A tryptophan on a target helix is the most distinctive residue of this site, which also offers aliphatic side chains, lysines, asparagines and an aspartate. The target is podocin from pit vipers (Crotalinae), possibly a single domain of it, and the binder is a 113-residue nanobody.

Target sequence: MILLHSRLSLQIFTKDPLIIDVDGVIYYRVQDAFLAVTKISDVDAATNLLAKAIMKNTLGAQTLSHLISDREKIAKEIQVLLDNITRDWGVKVEHVEIKNVKTQVNVRGSV

Starting nanobody: EVQLVESGGGVVQPGGSLRLSCVASRIISRLEIVAWYRQTPGNQRDWLATITTDGDVFYADSVKGRFTVSRDNAKNTVYLQMNSLRPEDTALYYCRDQIKDYWGQGTLVTVSS

The predicted pose of the binder on its target:
Amino acid sequence: MILLHSRLSLQIFTKDPLIIDVDGVIYYRVQDAFLAVTKISDVDAATNLLAKAIMKNTLGAQTLSHLISDREKIAKEIQVLLDNITRDWGVKVEHVEIKNVKTQVNVRGSV
Amino acid sequence: EVQLVESGGGVVQPGGSLRLSCVASRIISRLEIVAWYRQTPGNQRDWLATITTDGDVFYADSVKGRFTVSRDNAKNTVYLQMNSLRPEDTALYYCRDQIKDYWGQGTLVTVSS
């Protein structure tokens, strides 16, 4: 079926602690169309809300330096967790990208 | 050893209500993303609802409007409120922490007159 994507922007409190802004992309498809239409009314809304929750949980357990150094491994962890849950409503999560990571210092900038 | 414990199951009349609880052992870490399932003999476990750490809930359409999931993080507990129960709701009910992949042993709900 068609590969879908969803863009997410989150504010996260890291383990450091630091406040960061994170952009992510979730790539997913309906793998079981019967389950997706019979189990839940709005599969895209459920998948997006779950993706936000898993990203907040997973990234909040990281230091900023670990997130930067292991970005692809952390994104894979998020993909695995998300995919395991979304199977309950017939969605396969294929890929997760962590695009941008900005600290509050970087966001405020020097003006 | 047992990581999660469900309770509150029992026998109830059609149209009745029950509230189930899912608690983690005090030694086990806090509950994270929790789902409720039910199972009847000879069938696969059926997903009912998921509650996130922040308290957002998604429901299977089969139970939407009748079942409500909530959590009390101070007590490290997740609840399933079941209203307007029907005989087809008779099942063994499980909770699962979907981050840690912890399961409970199940609590039996029987809806009959």

Every structure and outcome here comes from a model's prediction, and none from an experiment. Residues are numbered sequentially along each chain, with no antibody scheme applied.

At the start, the binder's F58 and W47 both rest on that tryptophan, target W89. From the binder's framework, Y37 hydrogen-bonds to target D88, D46 forms a salt bridge with target K39, and D61 lies along the target's K39 to S41. CDR1 and CDR2 face the helical stretch from target A46 to N57, while CDR3 reaches target L81, I85 and D88. Each step makes one substitution in the binder and is compared with the reference, the best design so far.

T53N vs. the starting reference: predicted to be equivalent. In CDR2, T53 has no steady contact with the target, and the asparagine only grazes target N57. An amide can form hydrogen bonds, but this one settles into none with the target. The reference keeps T53.

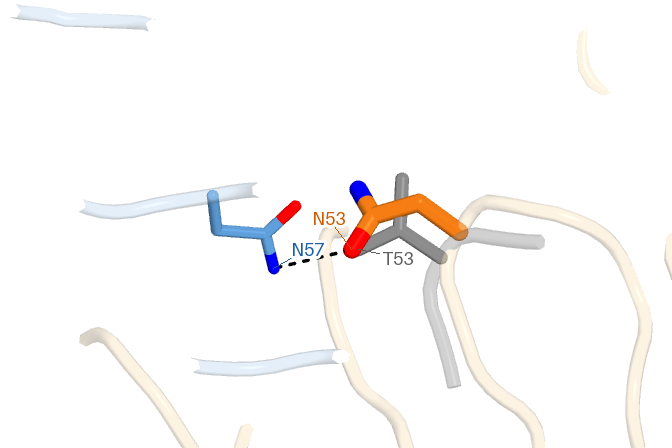
T53N near target N57, with the old side chain in gray, the new one in orange and target residues in blue. The close-ups each come from a single predicted structure, whose polar contacts are dashed; only those that persist from model to model count as bonds in the text.

In this model, T53D appears to leave the binder better at binding the target. Where threonine has no lasting partner, aspartate forms a hydrogen bond with target N57. It is about the size of the asparagine just tried, so the difference may lie in its carboxylate, a strong acceptor for the target's amide NH₂. D53 is carried forward in the new reference.

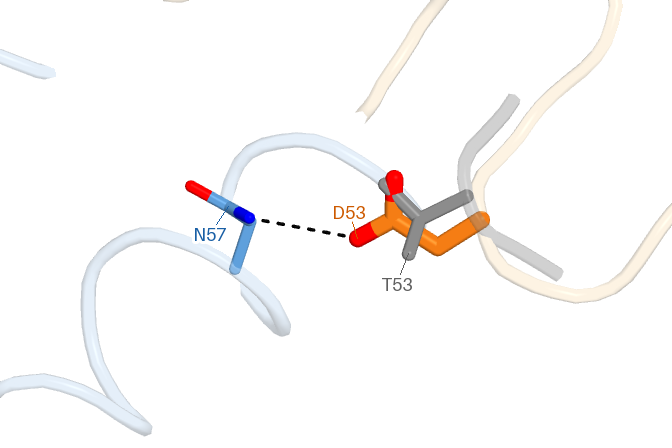
T53D beside target N57.

Relative to the reference, D54I weakens the predicted association with the target. The CDR2 aspartate forms a salt bridge with target K56, whereas isoleucine finds no steady contact. The likely cost is that a charge pair disappears and nothing replaces it. D54 stays.

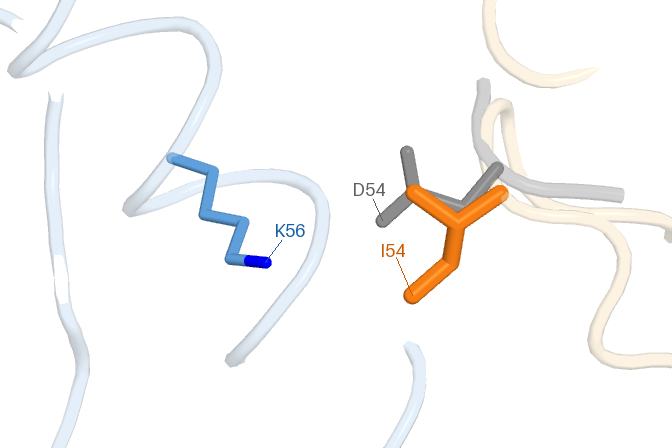
D54I shown with target K56.

D54W vs. the reference: weaker in the prediction. Tryptophan also gives up the salt bridge, although it does lie against target A53 and K56. An indole can cover a lysine's hydrocarbon stem, but on this reference that packing does not seem to repay the loss. The substitution is dropped.

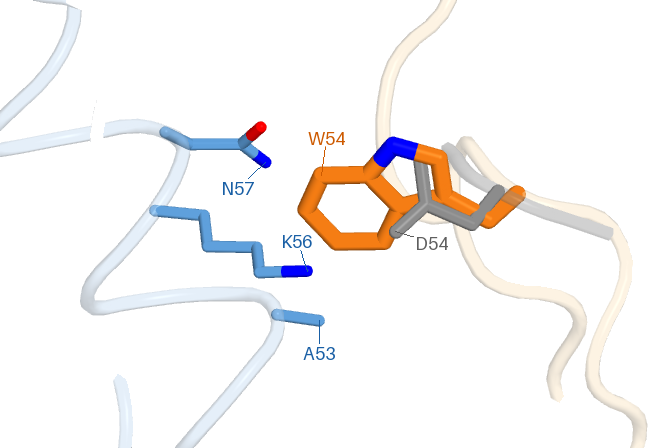
D54W with target A53, K56 and N57.

F58I appears to leave the binder better at binding in this model. In the current reference, this CDR2 phenylalanine touches target A46, L50 and W89; isoleucine touches A46, L49 and W89. In the binder's framework, A60 gains contact with target K39, while W47 loses contact with target I40. A smaller, branched side chain may fit the nonpolar patch more comfortably and let its neighbors settle differently. The reference now carries D53 and I58.

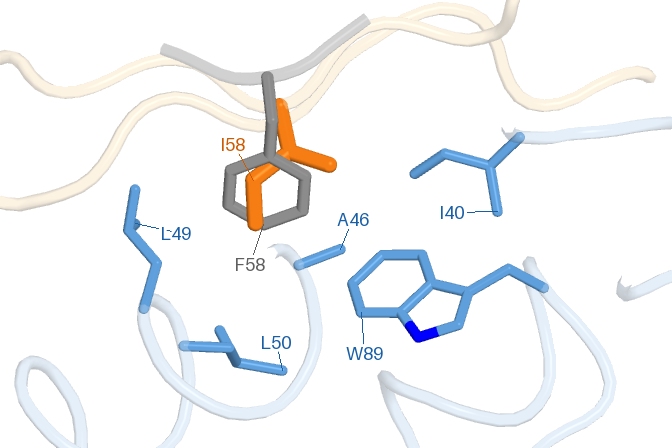
F58I among target I40, A46, L49, L50 and W89.

Relative to this new reference, D54W leaves the predicted association about the same. Tryptophan again trades the salt bridge for packing on target K56, this time without A53. The contacts do not explain why the earlier penalty is gone, though I58 may make the interface less dependent on the charge pair. D54 is retained.

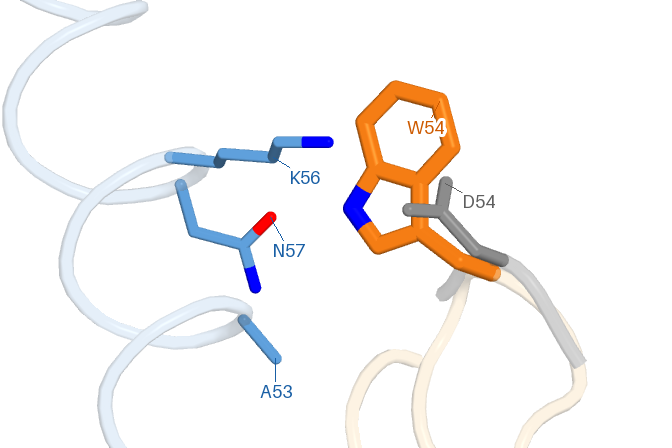
D54W on the I58 background, with target A53, K56 and N57.

T52I vs. the reference: computed to be equivalent. The CDR2 threonine sits against target A53, and the larger, nonpolar isoleucine reaches target L49 as well. However, binder D53 loses its hydrogen bond to N57, and binder D54 its salt bridge to K56. The added packing and the polar losses may cancel, and T52 stays.

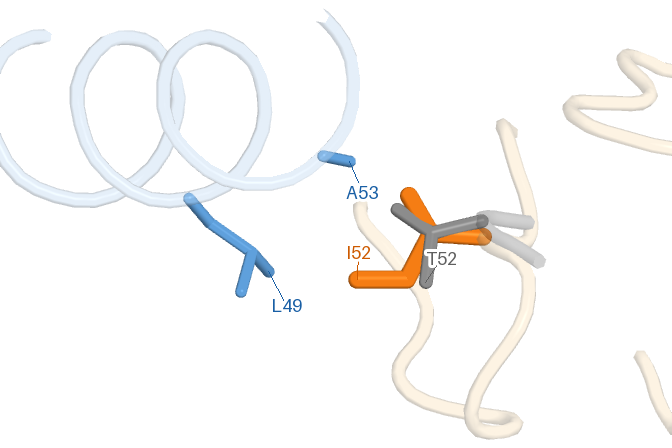
T52I facing target L49 and A53.

In this model, E32D seems to make the binder no better or worse at binding. The CDR1 glutamate hydrogen-bonds to target N57, which the shorter aspartate only brushes. Elsewhere, binder W47 regains contact with target I40. The bond from position 32 looks dispensable, perhaps because binder D53 also engages N57. The reference is unchanged.

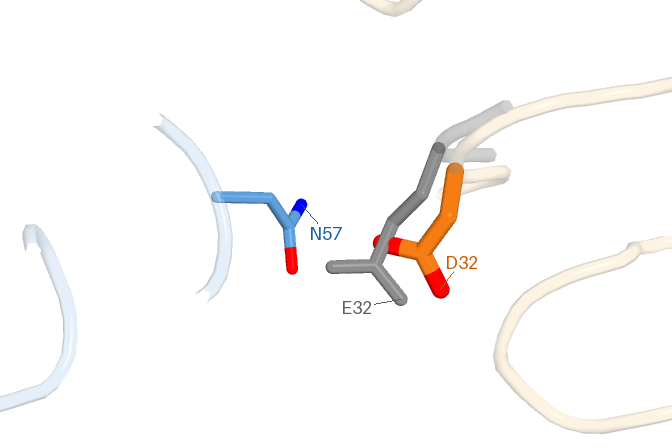
E32D next to target N57.

Relative to the reference, D56G makes no clear difference to the modelled association. Aspartate at this CDR2 position leans on target L49, and glycine, with no side chain, hardly reaches it. The salt bridge from binder D54 also goes, as do the contacts of binder W47 and A60 with target K39. The contacts do not explain why these losses cost so little. D56 stays.

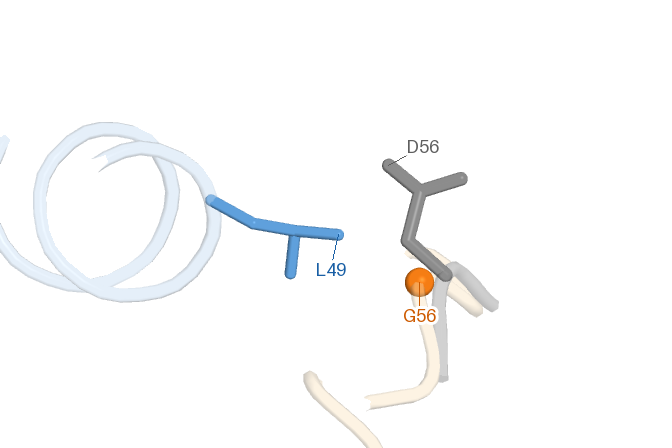
D56G near target L49.

D56M vs. the reference: equivalent, by prediction. Methionine rests on target L49 just as aspartate does, and the salt bridge between binder D54 and target K56 is lost. A nonpolar side chain is a natural partner for leucine, yet it brings no net gain here and is not kept.

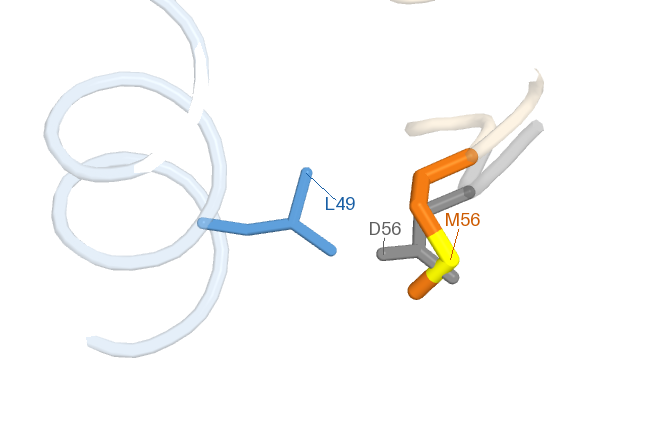
D56M against target L49.

With D56S, the modelled binder appears neither better nor worse at binding. Serine keeps the contact with target L49. Binder D61 gains a hydrogen bond to target S41, while binder D54 again loses its salt bridge. All three replacements of D56 lose that bridge, so the aspartate may help position its neighbor, though without a clear effect on the outcome. D56 remains in the reference.

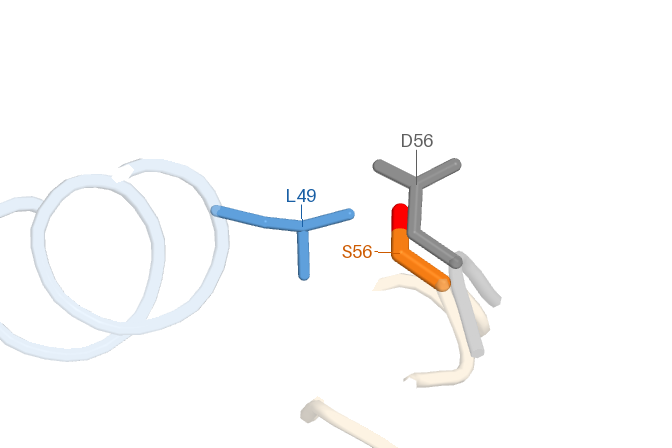
D56S alongside target L49.

Relative to the reference, T52V leaves the computed association essentially unaltered. Valine has threonine's shape with a methyl in place of the hydroxyl, and it adds target L49 to the existing contact with A53. As with isoleucine, the salt bridge from binder D54 disappears. More nonpolar contact at position 52 again yields no net benefit, so threonine stays.

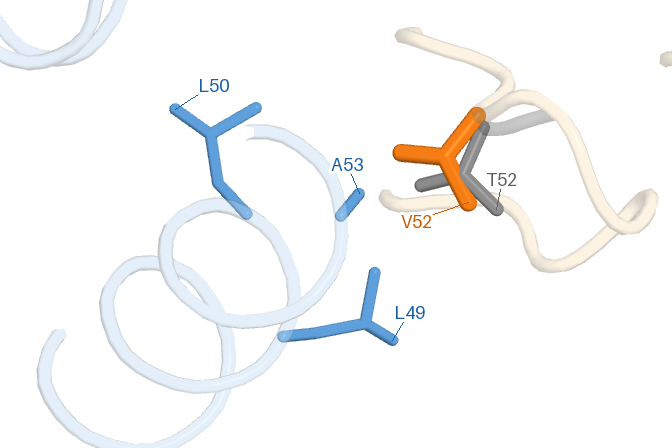
T52V with target L49, L50 and A53.

D53T vs. the reference: predicted to be equivalent. This reversion removes the hydrogen bond to target N57, and threonine once more has no steady contact. Since aspartate helps on the F58 background, a penalty might be expected. Its advantage seems to depend on context and may shrink once I58 is present. The reference keeps D53.

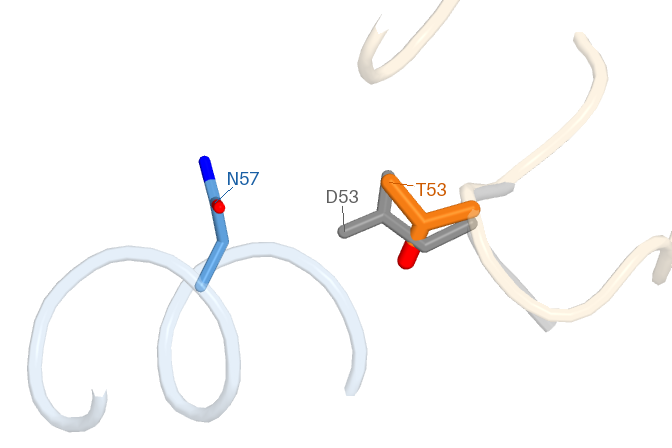
The D53T reversion near target N57.

In this model, Q98F appears to leave binding no better or worse. In the current reference, this CDR3 glutamine packs against target I85; phenylalanine keeps that contact and extends to target N84. The ring is accommodated, but covering a polar asparagine probably offers little hydrophobic reward. Q98 is retained.

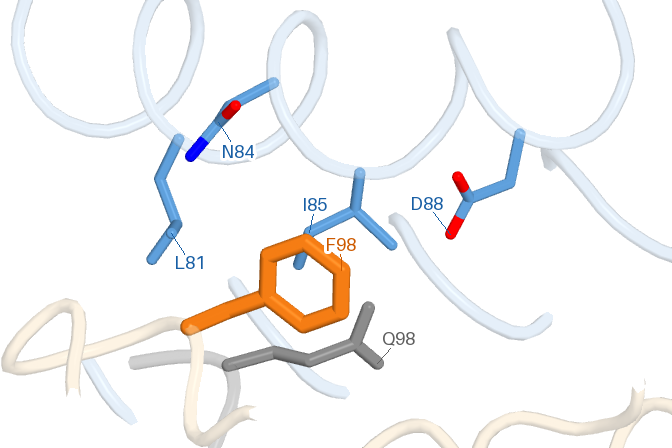
Q98F with target L81, N84, I85 and D88.

Relative to the reference, E32M does not noticeably alter the predicted association. Methionine has roughly glutamate's reach but lacks its carboxylate, and the hydrogen bond to target N57 fades to a slight touch. Like E32D, this suggests that the interface can do without that bond. E32 stays.

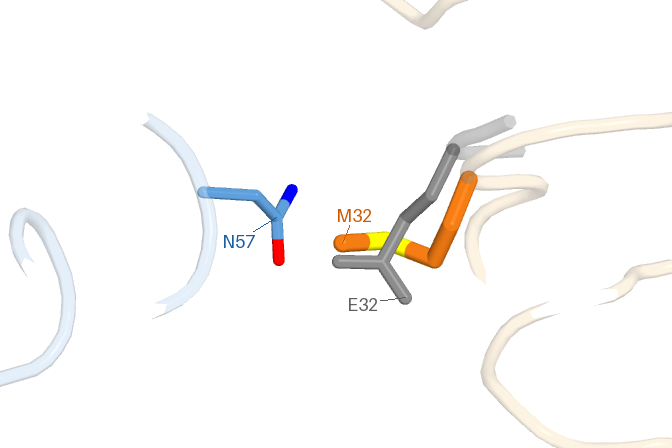
E32M close to target N57.

I58Y vs. the reference: far weaker in the prediction. Isoleucine nestles against target A46, L49 and W89, but with tyrosine the model cannot place the binder with confidence, so there are no reliable new contacts to read. Phenylalanine is accommodated here in earlier designs, so the ring alone is an unlikely explanation. The hydroxyl may add too much length, or bring a polar group into a nonpolar patch without a partner. I58 stays.

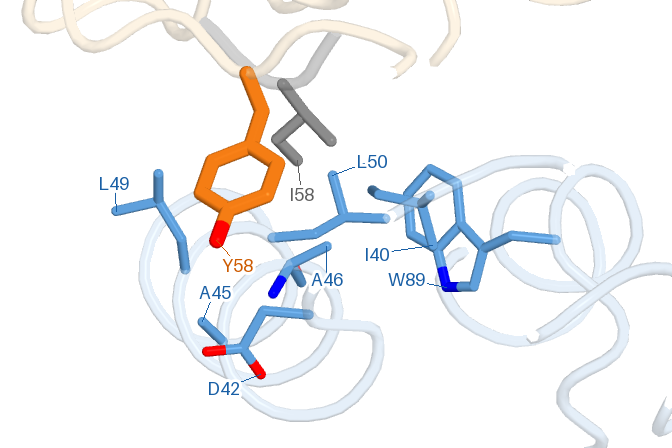
I58Y with target I40, D42, A45, A46, L49, L50 and W89.

E32R appears to leave the modelled binder no better or worse at binding. Arginine, like glutamate, hydrogen-bonds to target N57, whose amide can both donate and accept. Binder A60 loses its contact with target K39. Even a reversal of charge is tolerated, which suggests that position 32 is under little constraint. The reference keeps E32.

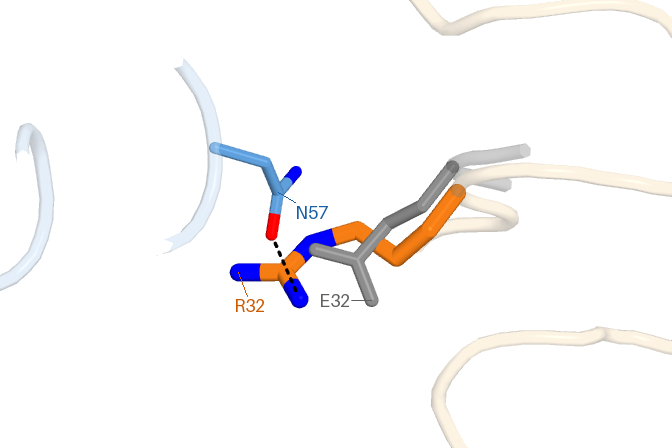
E32R beside target N57.

Relative to the reference, D101Q strengthens the predicted association with the target. The CDR3 aspartate has no steady target contact, and glutamine just grazes target L81 and N84. Binder I99 also gains packing against target N57. Such light touches hardly explain the gain alone; removing a charge or adding length may let CDR3 settle more favorably. Q101 is carried forward.

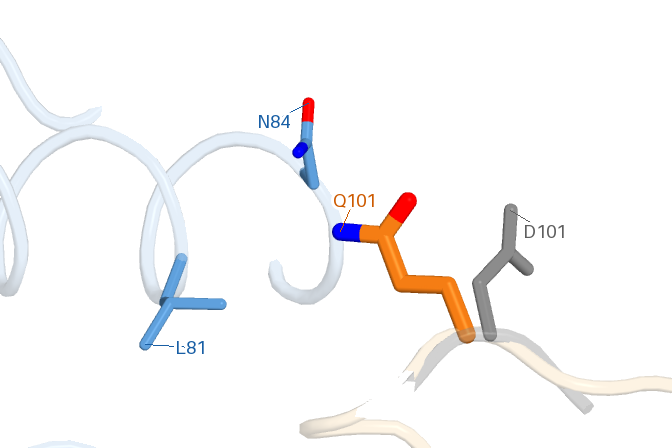
D101Q near target L81 and N84.

The best design overall combines T53D, F58I and D101Q. It is predicted to bind far better than the starting nanobody, and its interface is modelled with confidence.

Final nanobody: EVQLVESGGGVVQPGGSLRLSCVASRIISRLEIVAWYRQTPGNQRDWLATITDDGDVIYADSVKGRFTVSRDNAKNTVYLQMNSLRPEDTALYYCRDQIKQYWGQGTLVTVSS

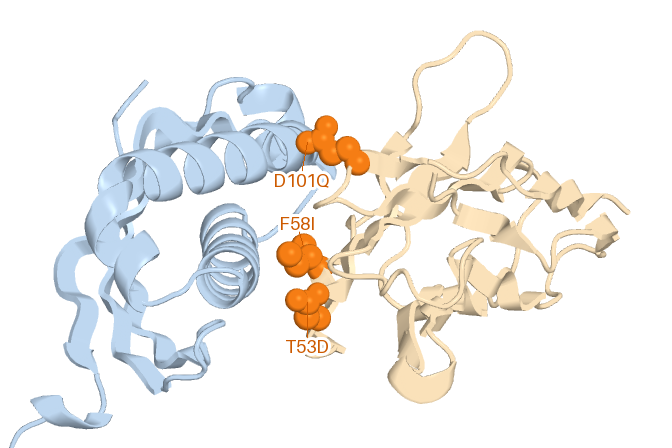
The whole final complex, with the target in pale blue, the binder in pale orange and the side chains that differ from the start as orange spheres.

The predictions favor a binder that covers the target's nonpolar patch closely and meets the polar residues around it. Binder position 58, against target A46, L49 and W89, shows the largest effect: compact, branched isoleucine does best of the residues tried, and phenylalanine is less favorable. Binder I33 adds aliphatic packing on target A53 and I54. The framework supplies W47 against target K39, I40, D88 and W89, Y37 hydrogen-bonded to D88, D46 paired with K39, and D61 bonded to the backbone of K39 and S41. These positions are never substituted, so their importance is inferred from contacts alone.

Around that core, the predictions favor aspartates at binder positions 53 and 54, facing target N57 and K56, although both seem to matter less once I58 is present. At position 101 they prefer neutral glutamine to aspartate. Positions 32, 52, 56 and 98 accept every replacement tried, and making them more hydrophobic brings no predicted gain. The models argue against swapping D54 for a hydrophobic residue, which is neutral at best, and most strongly against tyrosine at position 58.